# Side-chain swaps in a minibinder against tetrahydropyridine dicarboxylate N-succinyltransferase

The target was 2,3,4,5-tetrahydropyridine-2,6-dicarboxylate N-succinyltransferase from Methylorubrum populi.

Target sequence: MSYANLEQTIEAAWEERAGISTATTGAVREAVDEALNLLDSGKARVAEKAGDAWQVNQWLKKAVLLSFRLNDMVPIEGGPGSSAWWDKVPSKFSGWGETEFRAAGFRAVPGCFVRRGSYIAPGAVLMPSFINLGAHVGEGTMVDTWVTIGSCAQVGKNCHISGGAGIAGVLEPLQANPVIIEDNCFIGARAEVAEGVIVGEGSVLSMGVYIGASTRIIDRTTGETFYGRVPPYSVVVSGTTPGKPLPDGTPGPGLYCAVIVKRVDAGTRAKTGINELLRT

Starting binder: DIFEKAFLNRVVNAVAIFSQLGEEDGLPLKLEGLSFIIQSAENFGFEAYEEDGKLYDDDGKILVTIDKEAFMNSDSDLEDILKIIKYDR

This is the structural model for those sequences.
Amino acid sequence: MSYANLEQTIEAAWEERAGISTATTGAVREAVDEALNLLDSGKARVAEKAGDAWQVNQWLKKAVLLSFRLNDMVPIEGGPGSSAWWDKVPSKFSGWGETEFRAAGFRAVPGCFVRRGSYIAPGAVLMPSFINLGAHVGEGTMVDTWVTIGSCAQVGKNCHISGGAGIAGVLEPLQANPVIIEDNCFIGARAEVAEGVIVGEGSVLSMGVYIGASTRIIDRTTGETFYGRVPPYSVVVSGTTPGKPLPDGTPGPGLYCAVIVKRVDAGTRAKTGINELLRT
Amino acid sequence: DIFEKAFLNRVVNAVAIFSQLGEEDGLPLKLEGLSFIIQSAENFGFEAYEEDGKLYDDDGKILVTIDKEAFMNSDSDLEDILKIIKYDR
């Protein structure tokens, strides 16, 4: 489905954004609301893979930002003890009942907070967690307890995001790329992926691994250093690099890095194993 | 159902990846792999019994069995995932 007309309207509104307010009506408001509906339903994504590269749909990020200009804060019901929240973004589940949850096909455990404008695919399980607008969670992915899936972050299919892990968001600066976790990744407890990093398909980040844009990712088997990307099927642990000697000549402190300890060949074997396991 | 399929996919992927990890400077990466599987089972509403590697569906029937000894003793290349995993449906 082409969204070229919608995109043109949002791009024009972005250029005139200083004049957009809660009083704005008409085509701009309708376009931004439709763009958020596309994100919420998963019919459009902030980032999509084209060949081997991810393409960022900046107009959808612009729509999210414009929505904050268009919408004022309102009371939101459902807080603890009959309290309310005060915010611009409603829950994705506002007005949902059994029909909507069955159609959506994922589980949402009490205590998960999911903003409208995020998409959760069938077969996913949301433990108590936070999922921000613009985020995408692929089919079958486990979002474990106290995980954050930040604004516009893209998490693929069949991932396990372990307890307390952070998949950081990005809305500003506008040109900043979303974090991307590709299909079949295992993200260890309390790991953090931030600043537009792409974790390649089938990769493992061990417990507590931190990767931002400036983190050295050193493949110890080849000596290669990567920034901003974990190659597919990489098993990554926390490590350090040797530090400079102190002024008195004694060994200095090492600096944090992420270490690829092995690249694995798991994709074909996994497909074969699934086919054999499902034979009756 | 879609949740059983997601879980089985998770188990196979974890075994395929972590069984290839031998002794990585003494790092317990295989134990981390088992932890991913067990955590996934519990969150999907399936159960794991510690002693026998069996994972049960929500009706109490065995869904999949993992030979934990075979998994922990694999050294770098797994010749056959089916030696480690048995799907019991």

Every structure and binding outcome described here was computed, not measured.

## Round 1: F3G, L29V, E32D

The binder's Phe3 rested against target Phe106, Arg107, Gly123 and Val125. Leu29 touched target Val237, and Glu32 hydrogen-bonded to target Ser206 and Met207.

The swaps appeared to compromise predicted binding severely. No reliable complex emerged, so removing the ring and shortening the other side chains remained possible causes that could not be separated.

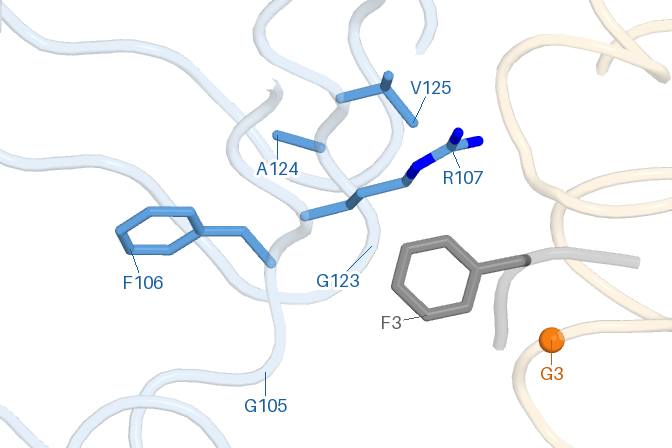
F3G beside target Phe106, Arg107 and Val125, with the old side chain gray, the new one orange and target residues blue. The close-ups each come from a single predicted structure, whose polar contacts are dashed; the discussion ignores those that don't recur across predictions.

## Round 2: N13K, S40E, D77S

Asn13 hydrogen-bonded to target Asn184 and lay against target Phe186. Ser40 grazed target Met142 and His160, and Asp77 grazed target Arg269.

The computed verdict was strongly destabilizing for binding. Lys13 kept the hydrogen bond but left target Phe186, Glu40 bonded to target His160, and Ser77 made no lasting contact. Nearby packing was lost, suggesting that the longer, charged side chains disturbed this patch.

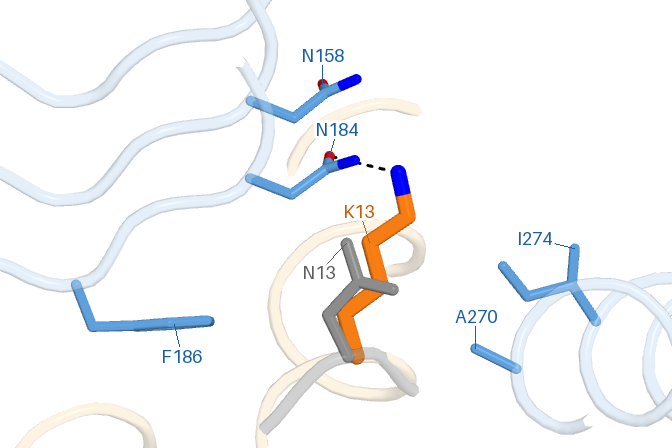
N13K near target Asn184 and Phe186.

## Round 3: G26E, F36M, D80E

Gly26 and Asp80 had no stable target contacts, while Phe36 covered target His160, Phe186, Ile187 and Gly188.

Swapped into the starting design, these changes boosted modelled binding, and the variant became the current lead. Glu26 formed salt bridges with target Arg220 and Lys262, Met36 retained only target Phe186, and Glu80 stayed free. Pairing an acid with that basic patch plausibly helped, though it was not tested alone.

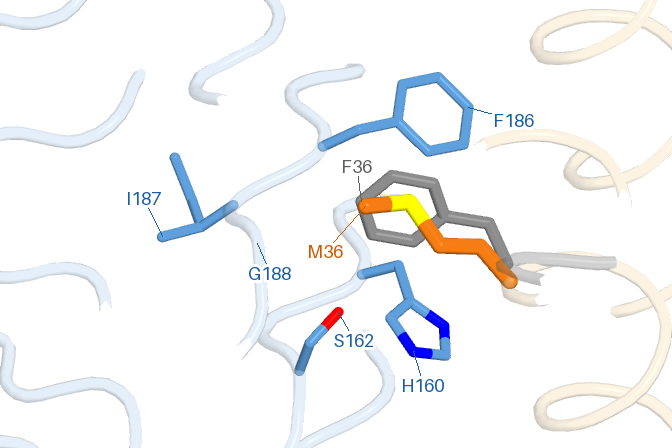
F36M beside target His160 and Phe186.

## Round 4: R10Q, E51K, I85T

Arg10 hydrogen-bonded to target Gly140, Asn158 and Cys159 and leaned on target His160 and Phe186. Ile85 touched target Ile274, and Glu51 lay outside the interface.

The swaps appeared neutral in the prediction and were not kept. Gln10 preserved the bonds to the target backbone and added one to target His160, perhaps standing in for arginine. Neither Lys51 nor Thr85 engaged the target.

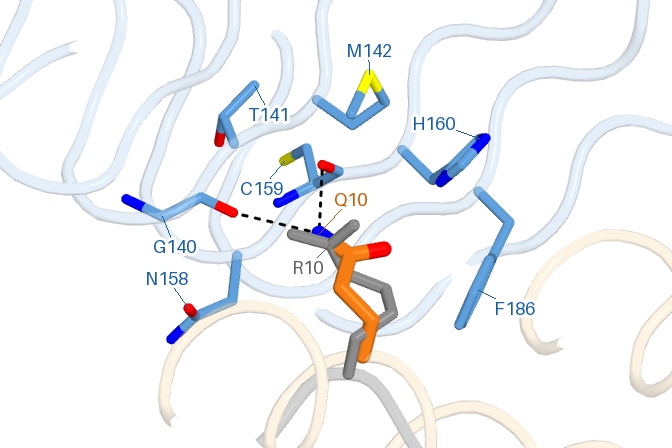
R10Q among target Gly140, Cys159 and His160.

## Round 5: A6R, N43D, I85L

Ala6 sat on target Gly140, and Ile85 on target Ile274. Asn43, in the second helix, touched target Met127 and Met142 and hydrogen-bonded to target Arg107 and Asp144.

This variant was predicted to be far worse for binding. Asp43 lost those hydrogen bonds and put its negative charge beside target Asp144, while Leu85 made only marginal contact. Repulsion may have outweighed a new salt bridge from Arg6 to target Glu139.

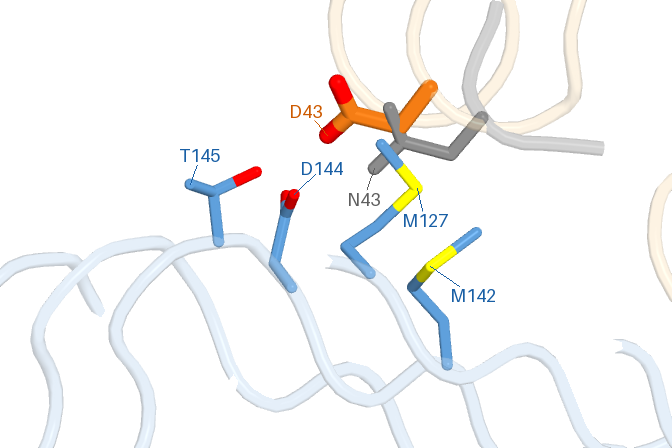
N43D near target Met127, Met142 and Asp144.

## Round 6: I17F, E32Q, I81V

Ile17 nestled against target Tyr233 and Val264, Glu32 bonded to target Ser206 and Met207, and Ile81 touched target Ala270.

In the current lead, these swaps sharply impaired modelled binding. The binder could not be placed reliably, leaving no contacts to interpret. As Round 1 had also altered Glu32, its length and charge may both have mattered.

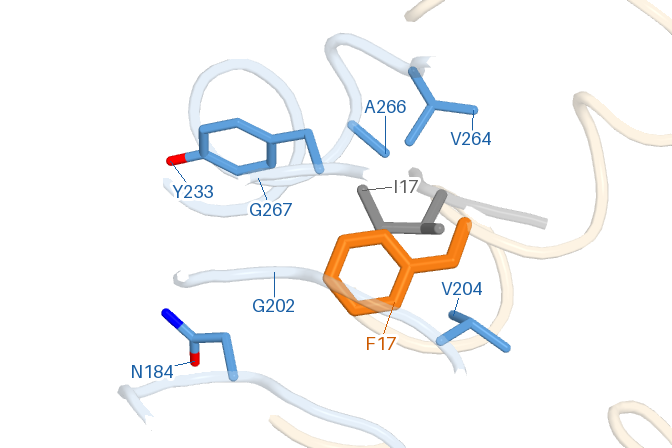
I17F beside target Tyr233 and Val264.

## Round 7: R10N, G22A, E51K

Arg10 held its hydrogen bonds to target Gly140, Asn158 and Cys159. Gly22, in a loop, skimmed target Lys262, and Glu51 had no target partner.

The combination appeared to compromise predicted binding. Asn10 only brushed target His160 and Phe186, while Ala22 and Lys51 stayed clear. The lost bonds may have been costly in this setting, with little gained nearby.

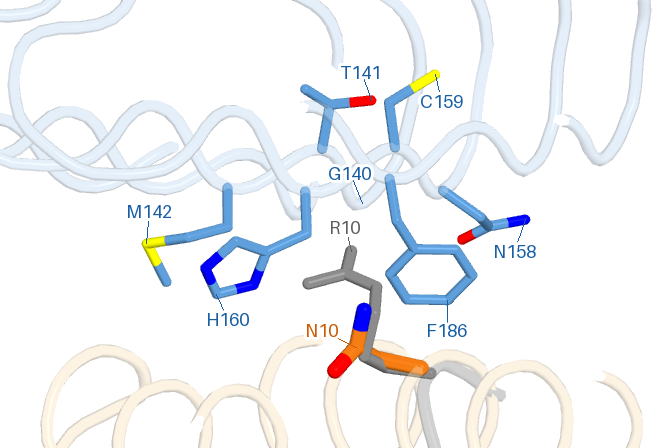
R10N near target Asn158, His160 and Phe186.

## Round 8: R10M, Q20E, E26D

Arg10 bonded to the target loops around Gly140 and Asn158, and Gln20 contacted target Lys262, Val264 and Asp265. Glu26 paired with target Arg220 and Lys262.

The modelled verdict was a large loss of binding. Glu20 gained a salt bridge to target Arg269, but Met10 kept only target Phe186, and Asp26 formed no salt bridges. The shorter acid probably could not reach, adding to the polar contacts lost.

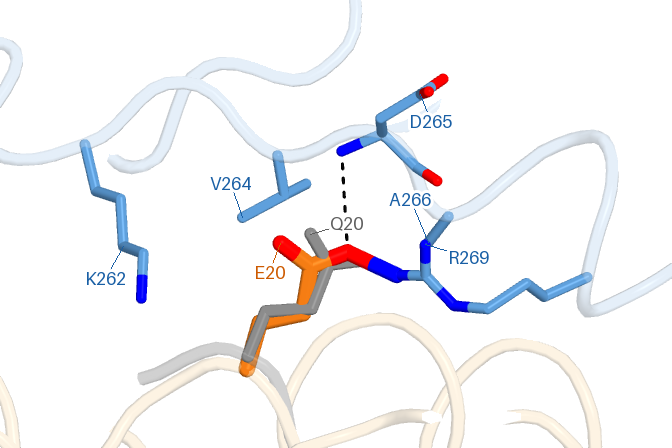
Q20E beside target Val264, Asp265 and Arg269.

## Round 9: A6L, N13H, Y87R

Ala6 touched target Gly140, Asn13 hydrogen-bonded to target Asn184 and Lys271, and Tyr87 lay across target Leu277 and Leu278.

Introduced together, the swaps greatly weakened expected binding. His13 lost those bonds, and Arg87 held target Leu277 but not Leu278. Leu6 spread onto target Gly123 as the binder's Ile2 left it, so crowding may have compounded the losses.

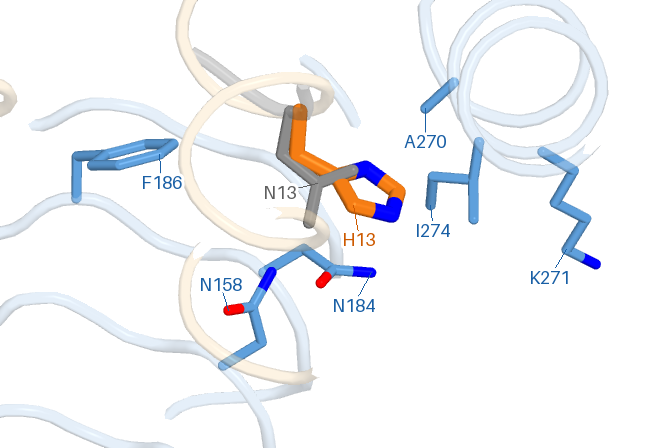
N13H near target Asn184, Ala270 and Lys271.

## Round 10: A6F, F44S, E79D

Ala6 faced target Gly140, Phe44 rested on target Val125 and Met142, and Glu79 formed a salt bridge with target Arg269.

These swaps appeared to reduce computed binding. Phe6 reached target Gly123 and Glu139, but Ser44 gave up the hydrophobic packing and Asp79 the salt bridge. The new ring probably could not repay those losses.

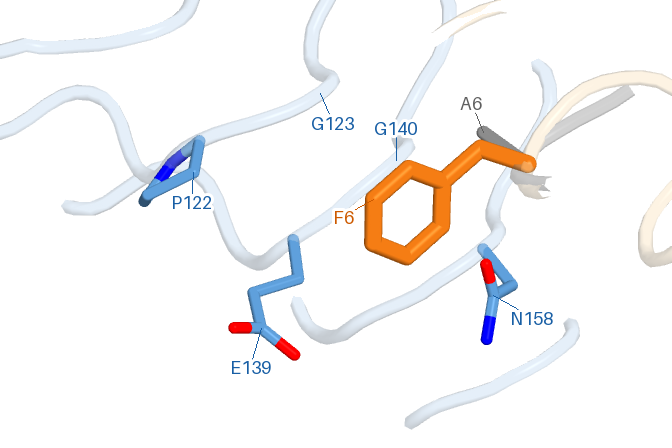
A6F beside target Gly123, Glu139 and Gly140.

## Round 11: R10N, S40N, D57F

Arg10 still bonded to target Gly140, Asn158 and Cys159. Ser40 scarcely reached target Met142 and His160, and Asp57 sat on a strand outside the interface.

The predicted verdict was stabilizing for binding, making this the current lead. Asn10 settled against target Phe186 and Asn40 against target His160, while Phe57 found no target partner. Since R10N had been part of a loss in Round 7, its companions likely mattered. Asn40 may have filled space that arginine vacated.

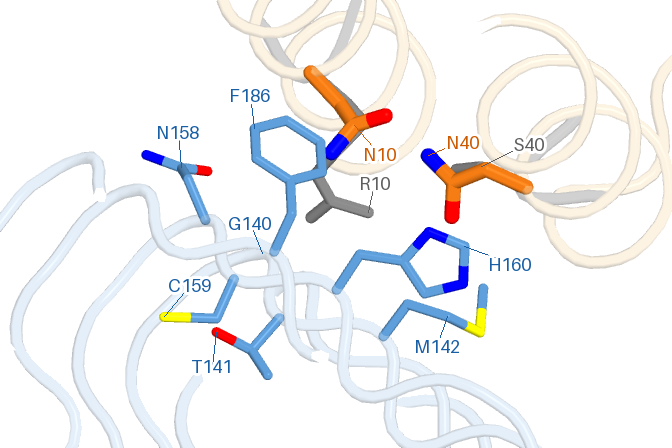
R10N and S40N around target Met142, His160 and Phe186.

## Round 12: I17Y, E26D, R89E

Ile17 fitted among target Phe186, Gly202, Tyr233 and Val264. Glu26 paired with target Arg220 and Lys262, and Arg89 grazed the target's C-terminal end.

Swapped into the current lead, the changes severely impaired predicted binding. Tyr17 made wider contacts, including a bond to the backbone of target Asn184, but Asp26 and Glu89 were disengaged. The missing salt bridges again offered a likely explanation, and the ring may have been too bulky.

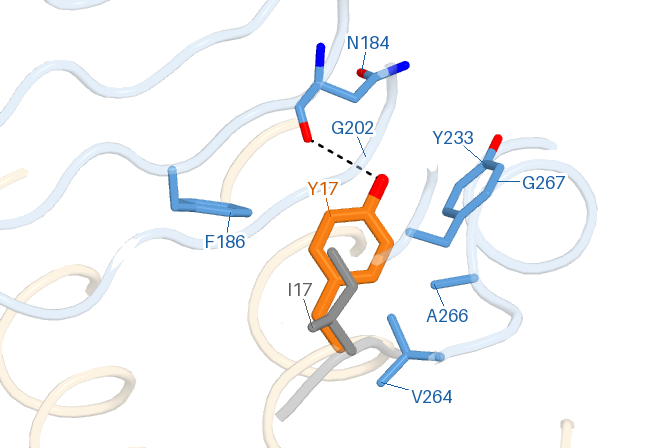
I17Y among target Asn184, Phe186 and Tyr233.

## Round 13: I2N, N9T, N43V

Ile2 touched target Pro122 and Gly123, and Asn9 touched target Ile274. Asn43 bonded to target Asp144 beside target Met127 and Met142.

Modelled binding appeared unchanged, so the current lead stayed. Asn2 loosened its hold, and Thr9 shifted to target Asn158. Val43 traded the bond to target Asp144 for contact with target Val125, suggesting that this largely hydrophobic patch tolerated a nonpolar residue better than an acid.

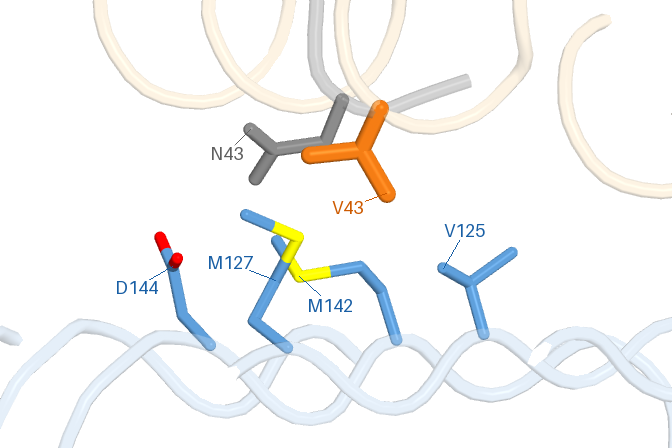
N43V beside target Val125, Met127, Met142 and Asp144.

## Round 14: V11L, G22A, S74P

Val11 and Ser74 had no lasting target contacts, and Gly22 only skimmed target Lys262.

The computed verdict was neutral, and the swaps were set aside. None of the new residues engaged the target, which probably explained the tolerance.

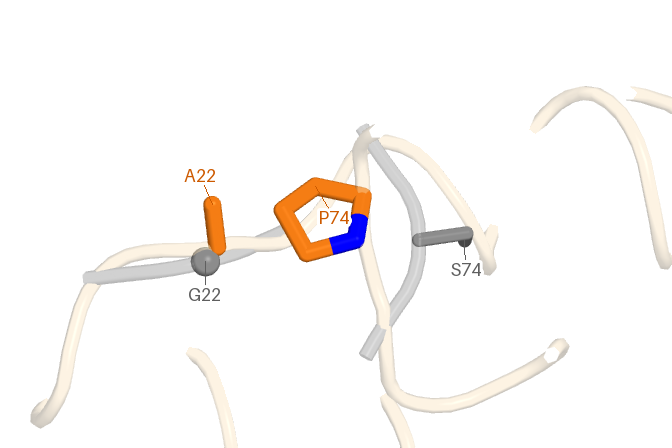
G22A and S74P, with no target residue near enough to draw.

## Round 15: I17M, N40Q, S76T

Ile17 occupied its pocket beside target Phe186, Asn40 touched target His160, and the backbone of Ser76 bonded to target Arg269.

Placed in the current lead, these swaps impaired expected binding. Thr76 kept its bond and Gln40 gained one to target His160, but both Met17 and the binder's Asn10 lost target Phe186. Poorer coverage of that ring may have been responsible.

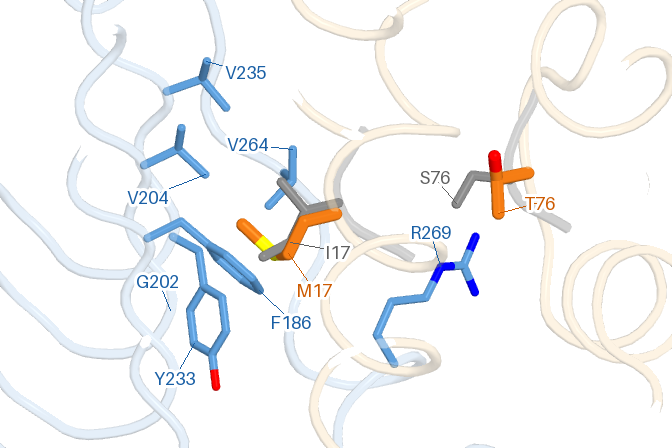
I17M and S76T with target Phe186, Tyr233, Val264 and Arg269.

## Round 16: L8E, L21I, M36V

Leu8 met target Leu278, Leu21 met target Val235 and Lys262, and Met36 met target Phe186.

The swaps appeared to weaken predicted binding. Glu8 exchanged its hydrophobic contact for a salt bridge to target Arg279, Ile21 lost target Lys262, and Val36 added target His160. The new charge pair was perhaps worth less than the leucine packing.

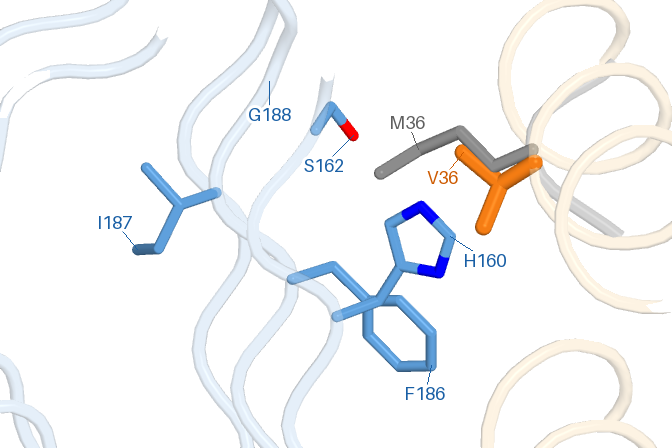
M36V near target His160 and Phe186.

## Round 17: E26R, L29F, N40W

Glu26 paired with target Arg220 and Lys262, Leu29 touched target Val237, and Asn40 touched target His160.

The modelled verdict was strongly destabilizing for binding. Phe29 added target Val235 and Val261, and Trp40 added target Met142, but Arg26 made no lasting contact. The basic patch probably repelled it, although the larger rings could also have hurt.

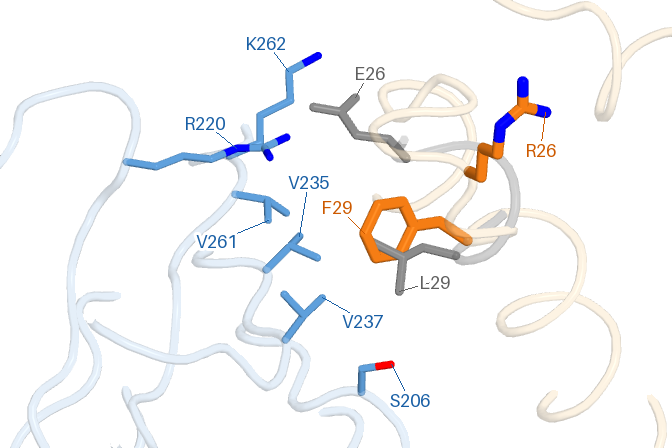
L29F and E26R near target Arg220, Val237 and Lys262.

## The final design and what the target favored

The best design came from Round 11 and carried R10N, G26E, F36M, S40N, D57F and D80E. It was predicted to bind better than the start, with a confidently modelled interface.

Final binder: DIFEKAFLNNVVNAVAIFSQLGEEDELPLKLEGLSMIIQNAENFGFEAYEEDGKLYFDDGKILVTIDKEAFMNSDSDLEEILKIIKYDR

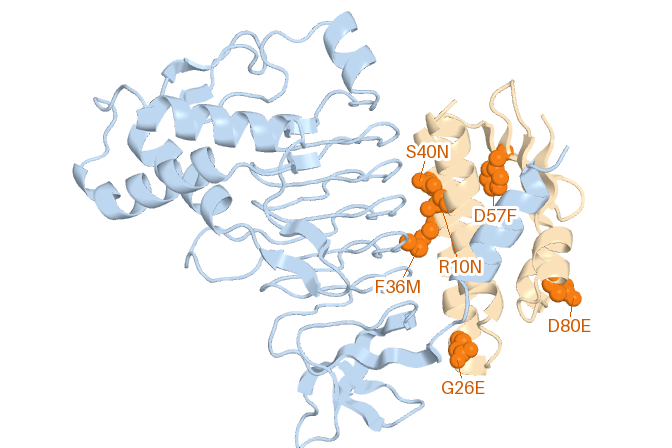
The final complex, with the target pale blue, the binder pale orange and side chains that differ from the start as orange spheres.

The predictions favored an interface carried mainly by the binder's first two helices. Hydrophobic side chains suited its packing sites: Phe3 and Phe44 by target Val125, Ile17 between target Phe186 and Val264, Leu21 and Leu29 on target Val235 and Val237, and Met36 on target Phe186. Leu8 and Tyr87 covered target Leu278.

Among polar residues, the most consistent preference was for glutamate at binder position 26, long enough to reach target Arg220 and Lys262. The predictions also favored keeping Asn13 by target Asn184 and Glu32 by target Ser206, and accepted Asn10 when it arrived with Asn40 and Phe57.

They disfavored designs with a shortened or reversed charge at binder position 26, an acid at 43, no ring at 3 or 44, or bulkier residues at 6, 13, 17 or 40, even when these added contacts. Because every swap came with others, each of these preferences remained an inference.